# Interface swaps in an antibody Fv modeled against CopZ

The target is the copper chaperone CopZ from Actinomycetes.

Target sequence: MRWREITLLVDGMGCRRCVREVSRWLRDVPGVATVEADAASTRVRVTGTMALGDVIAVFDGTAYAPHPGAASGPARNR

Starting Fv, numbered sequentially along each chain: VH: QVQLQQSGPRLVRPSQTLSLTCAISGDSIISSKEIWSWIRQSPSRGLEWLGRTFLGTRGYNDYAVSVKSRITVNPDTSRNQFTLQLNSVTPEDTALYYCARRRRREADFDIWGQGTLVTVSS VL: QSALTQPASVSGSPGQSITISCTGTSSDVGEYDPFSWYQQHPDKAPKVLLYEVDERPSGVSSRFSGSKSGNTASLTISGLQAEDQADYHCSSWEDGIPWVFGGGTKLTVL

Computed backbone of the complex, before any changes:
């Protein structure tokens, strides 16, 4: 499995309780090794062998709206 | 009503493999919401999380560093159960073993099996 | 892995309030790390009382409350009752997995 880093901006994650909640949920995603989240920037950084789809699915049915960062743009020829 | 029912031998000799089974009723092991774990308890170390299995689209397992080289957790979807195998046991593995359920976005370990006291000795 | 330190025992009389502490040995038990608390009566499996520091599952009495300050989580039991006599365990996460439990606290109700 390939080690990767995923960074999201999470609309709605603006409080400490929100950060704890989202972090707990992400730590239950298969392959996730670390979760770093910050309420002030509404950013979450996840590392491990997890799949992006599994990370995004954490937010299904919630008021949170995840957005991949700019570095997650379309792949170039390489 | 969700219940976790444990089974397996209660006496295991050193160097052998400890094998326990946790049967699930009232819930499904293939549920995308559920995460299934083994936790043990001893007087000297208290509660110790050993490992978990996710059954999702890929089937994934995480194990505690302390047992990672010796442990396997296997789901059995046809029997709606999961097993613990701990290889090369020593008397230090003597403990009360629990299986437990954790649901995503819910309370922590909310359903536990009854426990199985396993003694490792000659 | 960091260990969680709990007092070995605490005691109180019916009707009193008591507090059980759970302290990470690392200063990095992080402001965002969740804590959970479990009650365990003799010969019974643990039962979750609190998760996410202070959240009570449905069916858990409001007499149980939780808080966190720095690397120390606290379980407070108000209006102490005889049936509260049990072992109490805290748990938390560190970076990565595994799950970490405290050593447990035996509560005696006098």

All structures and binding effects described here are computed, and none has been tested experimentally.

## The CDR3 loops and their neighbors

The first candidate combines VH p.Arg104Ile with VL p.Pro34Ala and p.Trp93Tyr. Initially, VH Arg104 rests against target Asp28 and hydrogen-bonds to its backbone, VL Pro34 grazes target Arg27, and VL Trp93 lies against target Arg24 and Arg27. Versus the starting design, this variant is probably a much stronger binder, and it becomes the current lead.

VH Ile104 meets target Asp28 and Val29, while both new VL residues only brush the target. The pose shifts: VH Ile35 moves from target Asp28 to Pro30, VH Ser32 and Phe54 reach target Asp54, and VH Arg52 releases target Arg27 and Asp28. Isoleucine plausibly suits the nonpolar valine, but no single swap can be credited.

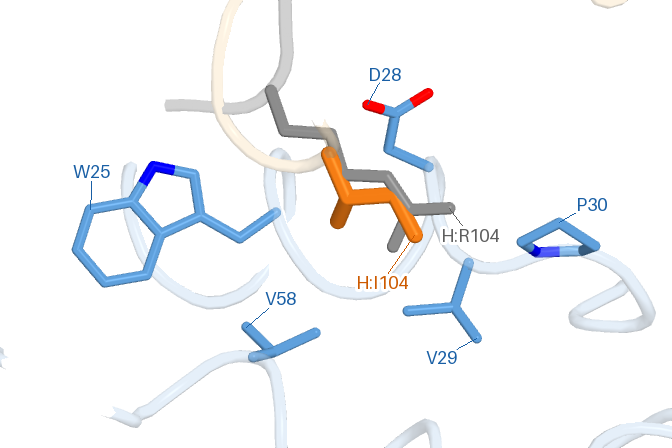
VH p.Arg104Ile near target Asp28 and Val29, with the old side chain gray, the new one orange and target residues blue. Only one of the repeated predictions is pictured each time, with dashes for its possible hydrogen bonds; the text counts only contacts that most of the models share.

The next candidate carries VH p.Ser31Asn, p.Tyr60Ser and p.Ile104Arg. VH Ser31 has no consistent partner, and VH Ile104 contacts target Asp28 and Val29. VH Tyr60 covers target Met1, Pro30, Gly31, Thr49 and Met50, and hydrogen-bonds to the target backbone at Thr49 and Ala51. In the models, the combination appears to compromise binding severely. No reliable binding geometry emerges, so the loss of aromatic and aliphatic packing is only a possible cause.

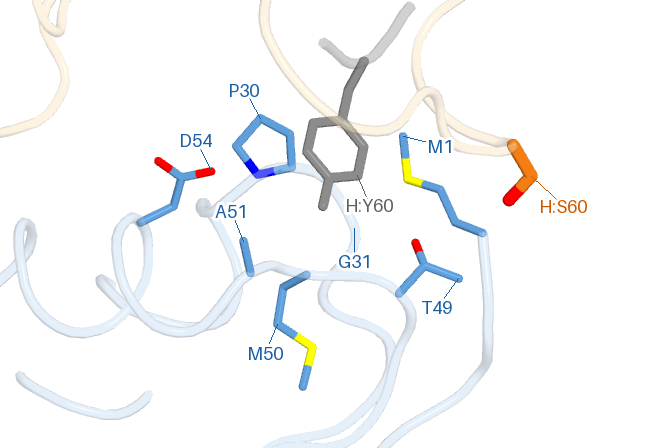
VH p.Tyr60Ser, overlaid on the lead's pose near target Met1, Pro30, Gly31 and Thr49.

VH p.Phe54Ser and p.Arg58Ser come with VL p.Glu94Gly, at a site without lasting contact. VH Phe54 sits against target Pro30 and Asp54. VH Arg58 touches target Met1 and Ala51, bonds to the backbone of target Thr49 and lies near the like-charged target Arg4. This variant is predicted to be a far weaker binder than the current lead.

VH Ser54 retains only target Pro30, while VH Ser58 retains target Met1 and Thr49. The pose shifts, and VH Ile35 and Arg52 recover their starting contacts. The small serines may offer too little surface to hold the lead's arrangement.

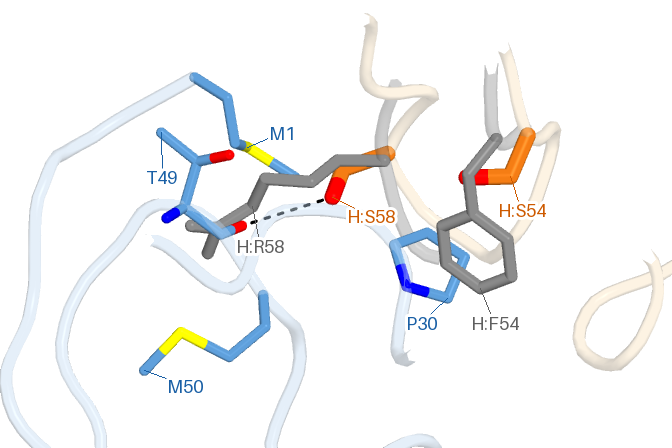
VH p.Arg58Ser and p.Phe54Ser near target Met1, Pro30 and Thr49, with the earlier binder overlaid on the new pose.

VH p.Arg102Lys changes a CDR-H3 residue that forms a salt bridge with target Asp28. Versus the current lead, the lysine variant is probably the stronger binder, and it is carried forward as the new lead. VH Lys102 keeps the bridge and also nestles against the aspartate. Its smaller charged end may fit more closely, apparently outweighing a new approach of the acidic VL Glu52 to that same target residue.

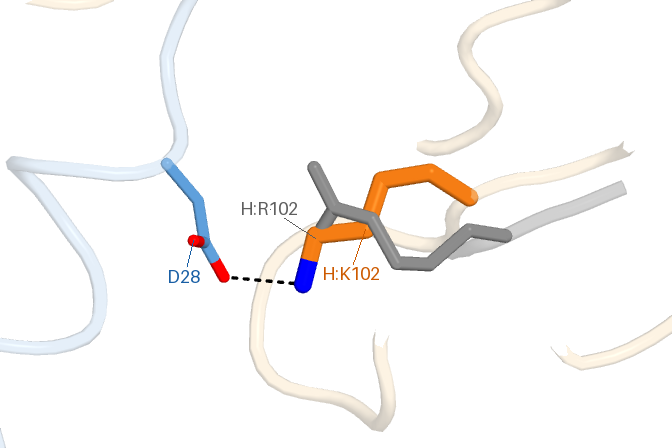
VH p.Arg102Lys beside target Asp28.

## The CDR-H2 loop

VH p.Phe54Ser, now made alone, replaces the ring lying against target Pro30 and Asp54. In the calculations, this swap appears to weaken binding sharply. The variant cannot be placed on the target with confidence, so its contacts are unknown. Because nothing else changes, the phenylalanine itself seems important, probably as a broad nonpolar face for the proline.

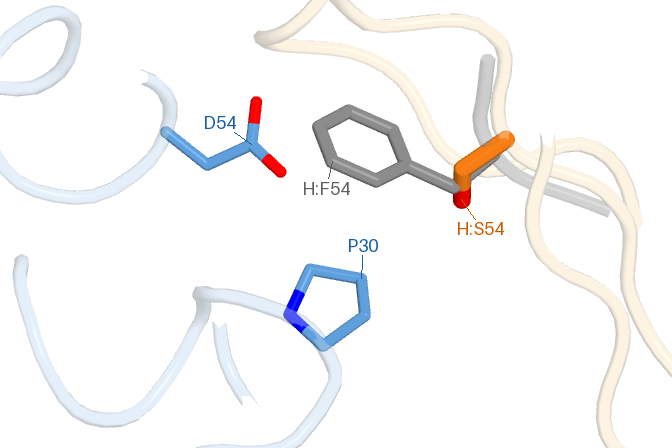
VH p.Phe54Ser, overlaid on the lead's pose near target Pro30 and Asp54.

VH p.Thr57Ser alters a residue that hydrogen-bonds with target Asp54 through both side-chain and backbone atoms. The serine variant is predicted to bind about as well as the current lead, which is retained. The bond to the target backbone disappears, but those to the aspartate side chain persist. This suggests that the hydroxyl shared by serine and threonine matters more than threonine's methyl group.

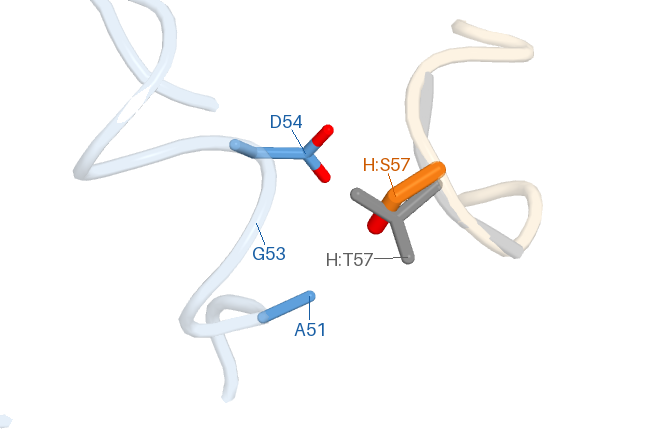
VH p.Thr57Ser near target Ala51, Gly53 and Asp54.

Another candidate joins VH p.Thr57Ser, at the partner of target Asp54, with VH p.Gly59Trp and VL p.Asp95Pro. VH Gly59 skims target Met1, and VL Asp95 skims target Val32 and Ala33. Versus the current lead, this variant is probably much the weaker binder.

VH Ser57 bonds as it does alone, VH Trp59 finds no stable partner, and VL Pro95 grazes target Ala33. VH Lys33 and Tyr60 gain polar contacts, but VH Phe54 leaves target Asp54 and VH Tyr60 leaves target Gly31. Since serine alone is tolerated, the cost likely involves the other swaps, as removing glycine or adding proline can restrict a loop's shape.

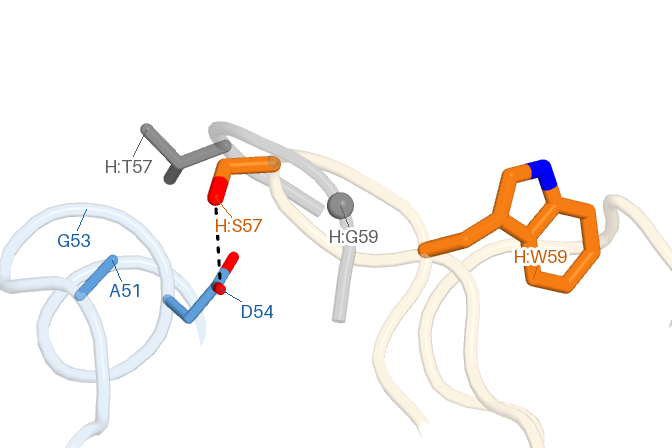
VH p.Thr57Ser and p.Gly59Trp near target Ala51, Gly53 and Asp54.

VH p.Phe54Ser, p.Thr57Ser and p.Tyr60Ser are then combined. In the lead, both rings touch target Pro30, VH Phe54 and Thr57 engage target Asp54, and VH Tyr60 also meets target Met1 and Gly31. As modeled, these swaps appear to compromise binding.

VH Ser54 and Ser60 still reach target Pro30, VH Ser57 holds target Asp54, and VH Ser60 bonds to the backbone of target Gly31. However, the pose shifts and VH Ile35 and Arg52 leave the proline, suggesting that the rings help organize the packing around it. The contacts do not clearly explain why the penalty is milder than for VH p.Phe54Ser alone.

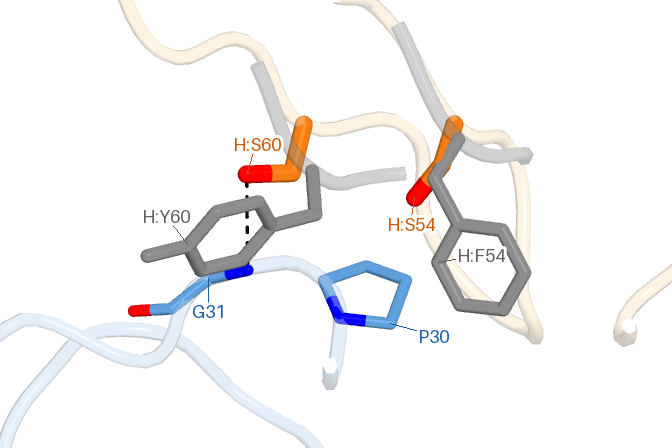
VH p.Tyr60Ser and p.Phe54Ser near target Pro30 and Gly31, with the earlier binder overlaid on the new pose.

## The middle of CDR-H3

VH p.Arg105Tyr replaces an arginine that lies along target Trp25 and Val58 and hydrogen-bonds to the target backbone at Val58 and Asp60. Its own backbone bonds to target Asp28. The tyrosine variant is expected to be a far weaker binder than the current lead. Of these contacts, only packing with target Trp25 survives. A rigid ring with one hydroxyl probably cannot reproduce arginine's spread of hydrogen-bond donors.

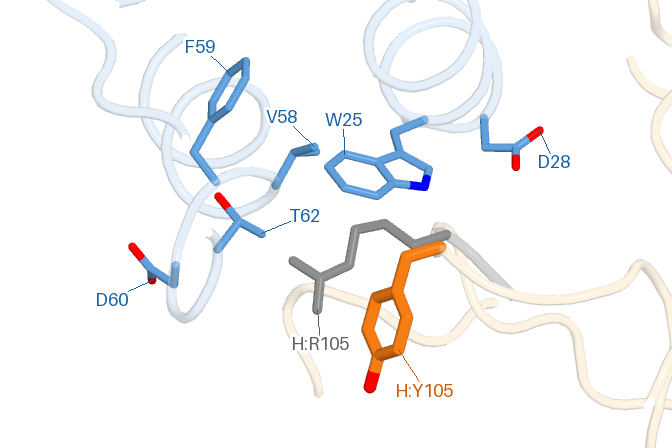
VH p.Arg105Tyr among target Trp25, Asp28, Val58 and Asp60.

VH p.Arg105Trp exchanges the same arginine, the partner of target Trp25, Asp28, Val58 and Asp60, for a larger ring system. Versus the current lead, this variant probably binds far more weakly. VH Trp105 spreads over target Trp25, Asp60, Gly61 and Thr62 and keeps the bond to target Val58, but loses those to target Asp28 and Asp60. Both aromatic swaps suggest that ring packing cannot replace this hydrogen-bond network.

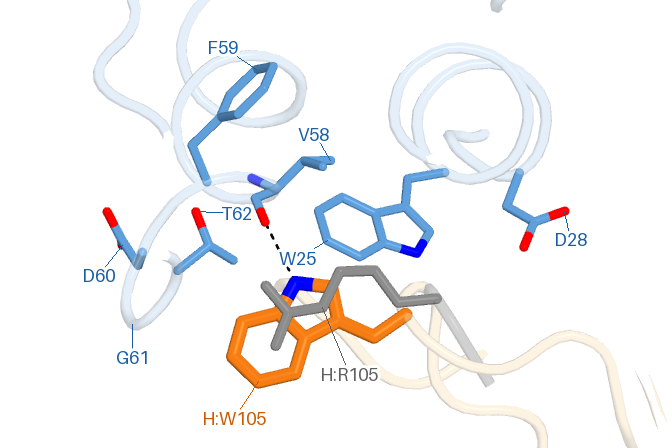
VH p.Arg105Trp among target Trp25, Val58, Asp60, Gly61 and Thr62.

VH p.Ile104Phe enlarges the side chain facing target Asp28 and Val29. In the models, the swap appears to impair binding greatly. VH Phe104 touches the same residues and VL Asp33 gains a salt bridge with target Arg20, but the backbone of VH Arg105 loses its bond to target Asp28. The ring may displace the loop, implying that shape matters here as well as hydrophobicity.

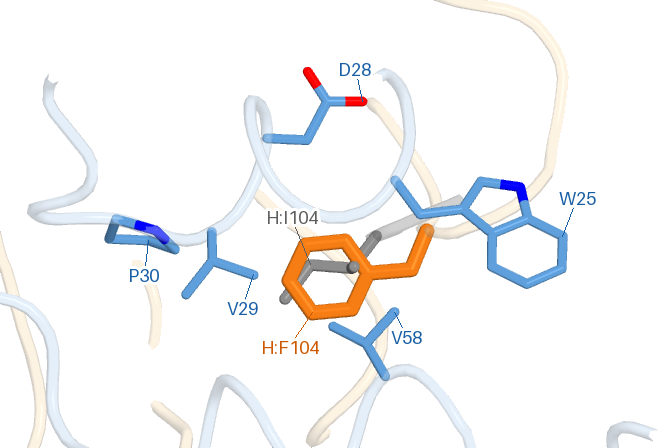
VH p.Ile104Phe near target Trp25, Asp28, Val29 and Val58.

## The flanks of CDR-H2 and the VL edge

VH p.Arg52Gln shortens and neutralizes a side chain resting against target Pro30. This variant is predicted to be a weaker binder than the current lead. VH Gln52 makes no lasting contact. Although VH Lys33 gains a salt bridge with target Asp60, target Asp28 loses its packing with VH Lys102 and its bond to VH Arg105. The arginine at VH position 52 may therefore both reach the proline and support CDR-H3.

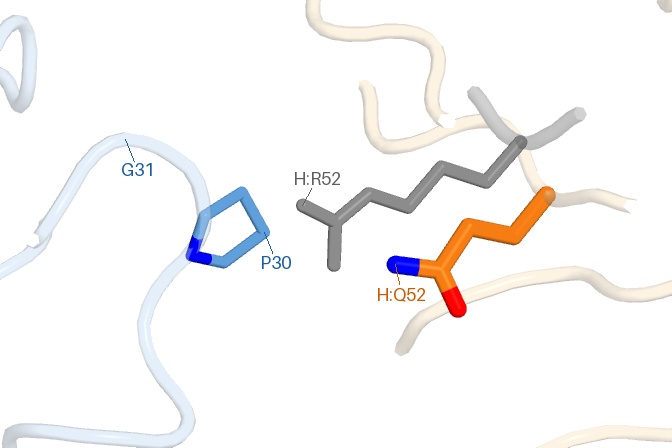
VH p.Arg52Gln near target Pro30 and Gly31.

VH p.Tyr60Trp and p.Arg103Gly accompany VL p.Glu31Gln. VH Tyr60 covers target Met1, Pro30 and Gly31, VH Arg103 grazes target Asp28, and VL Glu31 has no regular partner. Versus the current lead, this candidate is probably a much weaker binder.

VH Trp60 adds target Thr49 and Met50 to the tyrosine's contacts, while the other two sites remain peripheral. New contacts form with target Arg20 and Arg24, but VH Lys102 loses its packing against target Asp28. Glycine may loosen CDR-H3, although the swaps cannot be separated and the contacts alone do not explain so large a loss.

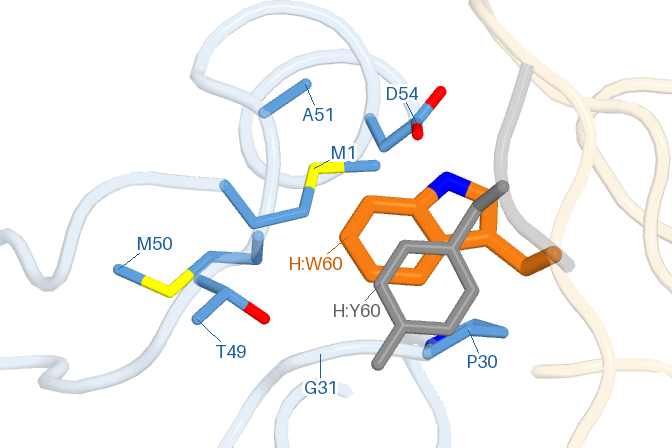
VH p.Tyr60Trp near target Met1, Pro30, Gly31, Thr49 and Met50.

VH p.Arg52Gly removes a side chain that contacts target Pro30. By the calculations, this swap appears to compromise binding heavily. VH Gly52 has no stable contact with the target. The penalty exceeds that of glutamine, perhaps because glycine also leaves a gap and makes the backbone more flexible.

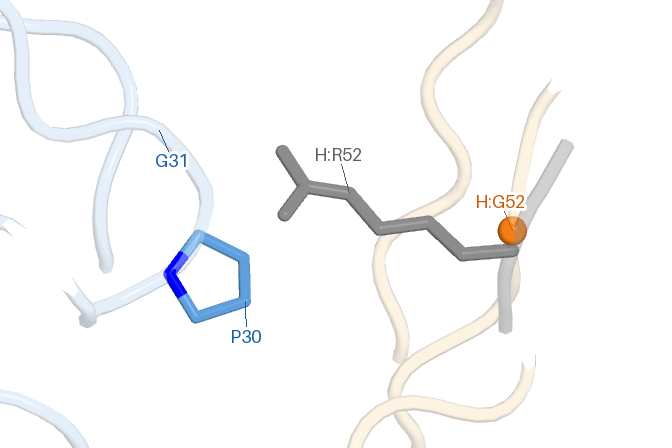
VH p.Arg52Gly near target Pro30 and Gly31.

VH p.Phe54Ser and p.Ile104Arg are next combined with VL p.Gly96Thr. VH Phe54 meets target Pro30 and Asp54, VH Ile104 meets target Asp28 and Val29, and VL Gly96 lightly touches target Arg27 and Val32. The variant is expected to bind far more weakly than the current lead. Its placement is too uncertain to assign contacts. The serine swap is already very costly alone, so the part played by the others is unresolved.

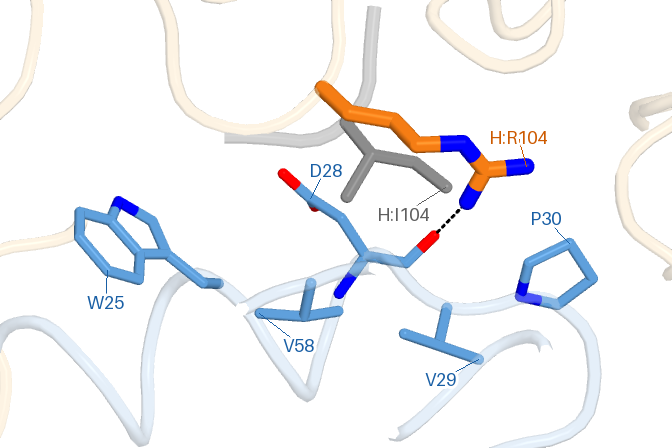
VH p.Ile104Arg near target Asp28, Val29 and Pro30.

VH p.Arg52Phe puts an aromatic ring where arginine touches target Pro30. Versus the current lead, this variant is probably the weaker binder by a wide margin. VH Phe52 still lies against the proline, so the contacts do not account for the result. Taken with glutamine and glycine, it suggests a need for arginine's particular mix of length, flexibility and charge.

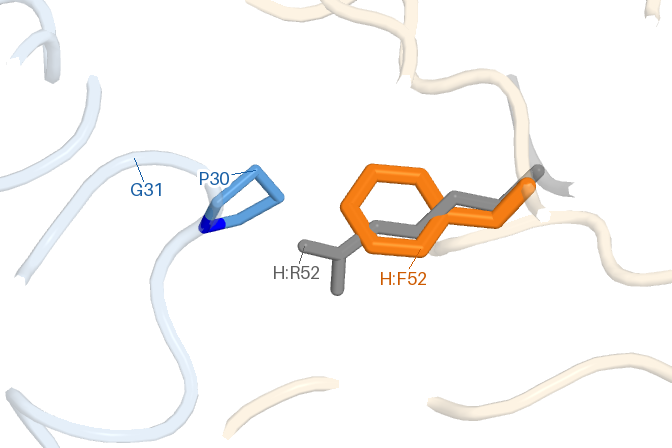
VH p.Arg52Phe near target Pro30 and Gly31.

VH p.Tyr60Arg and p.Ile104Arg come with VL p.Asp95Gly. VH Tyr60 rests on target Met1, Pro30 and Gly31, VH Ile104 adjoins target Asp28 and Val29, and VL Asp95 brushes target Val32 and Ala33. As modeled, the combination appears to reduce binding drastically, and it yields no dependable pose. Placing charges against largely nonpolar surface may be costly, though no swap is isolated here.

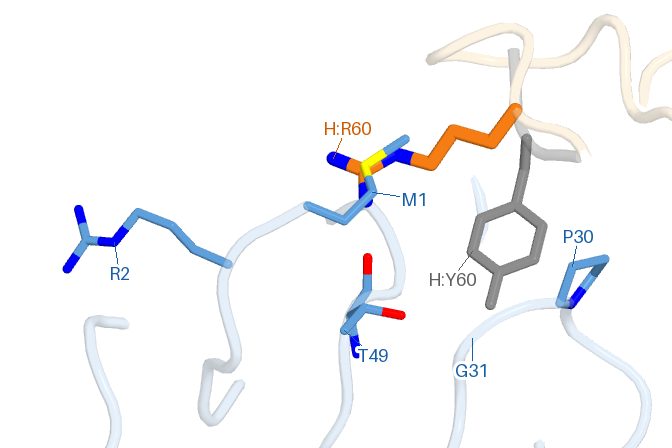
VH p.Tyr60Arg, overlaid on the lead's pose near target Met1, Arg2, Pro30 and Gly31.

VL p.Tyr93Asp changes a CDR-L3 residue in glancing contact with target Arg27 and Asp28. The variant is predicted to be essentially no different from the current lead in binding, and it is not adopted. VL Asp93 brings a like charge near target Asp28, which loses its bond to VH Arg105, while VL Glu52 is no longer close to that aspartate. These changes may offset one another, or the position may simply contribute little.

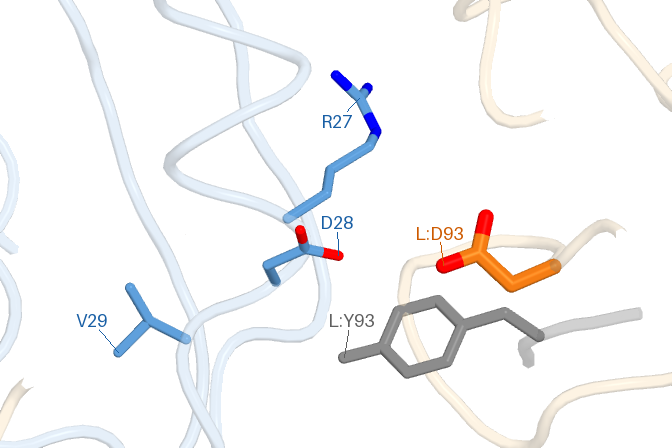
VL p.Tyr93Asp near target Arg27, Asp28 and Val29.

## The interface as a whole

The best design overall carries VH p.Arg102Lys and p.Arg104Ile with VL p.Pro34Ala and p.Trp93Tyr. Its interface is modeled with confidence, and it is predicted to bind far more strongly than the starting Fv.

Final sequence: VH: QVQLQQSGPRLVRPSQTLSLTCAISGDSIISSKEIWSWIRQSPSRGLEWLGRTFLGTRGYNDYAVSVKSRITVNPDTSRNQFTLQLNSVTPEDTALYYCARKRIREADFDIWGQGTLVTVSS VL: QSALTQPASVSGSPGQSITISCTGTSSDVGEYDAFSWYQQHPDKAPKVLLYEVDERPSGVSSRFSGSKSGNTASLTISGLQAEDQADYHCSSYEDGIPWVFGGGTKLTVL

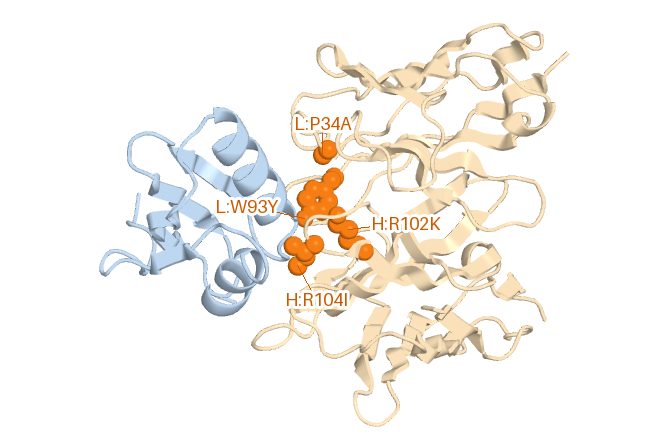
The final complex, with the target pale blue, the binder pale orange and side chains that differ from the start as orange spheres.

The predictions favor an interface carried mainly by VH. Target Pro30 is surrounded by VH Ile35, Arg52, Phe54 and Tyr60. Single swaps support arginine at VH position 52 and the ring at 54, whereas the case for tyrosine at 60 rests on combined swaps. At VH position 57, either threonine or serine supplies a small hydrogen-bonding partner for target Asp54.

In CDR-H3, the models prefer lysine at VH position 102 against target Asp28, a compact nonpolar isoleucine at 104 against target Val29, and arginine at 105 to lie along target Trp25 and bond to the target backbone at Val58 and Asp60. VL position 93 appears more tolerant.

The predictions argue against reducing the CDR-H2 rings to serine, placing aromatics at VH positions 52, 104 or 105 and, less certainly, restoring arginine at VH position 104. A larger side chain that touches more of this target need not improve predicted binding, particularly when the contacts around target Asp28 are disturbed.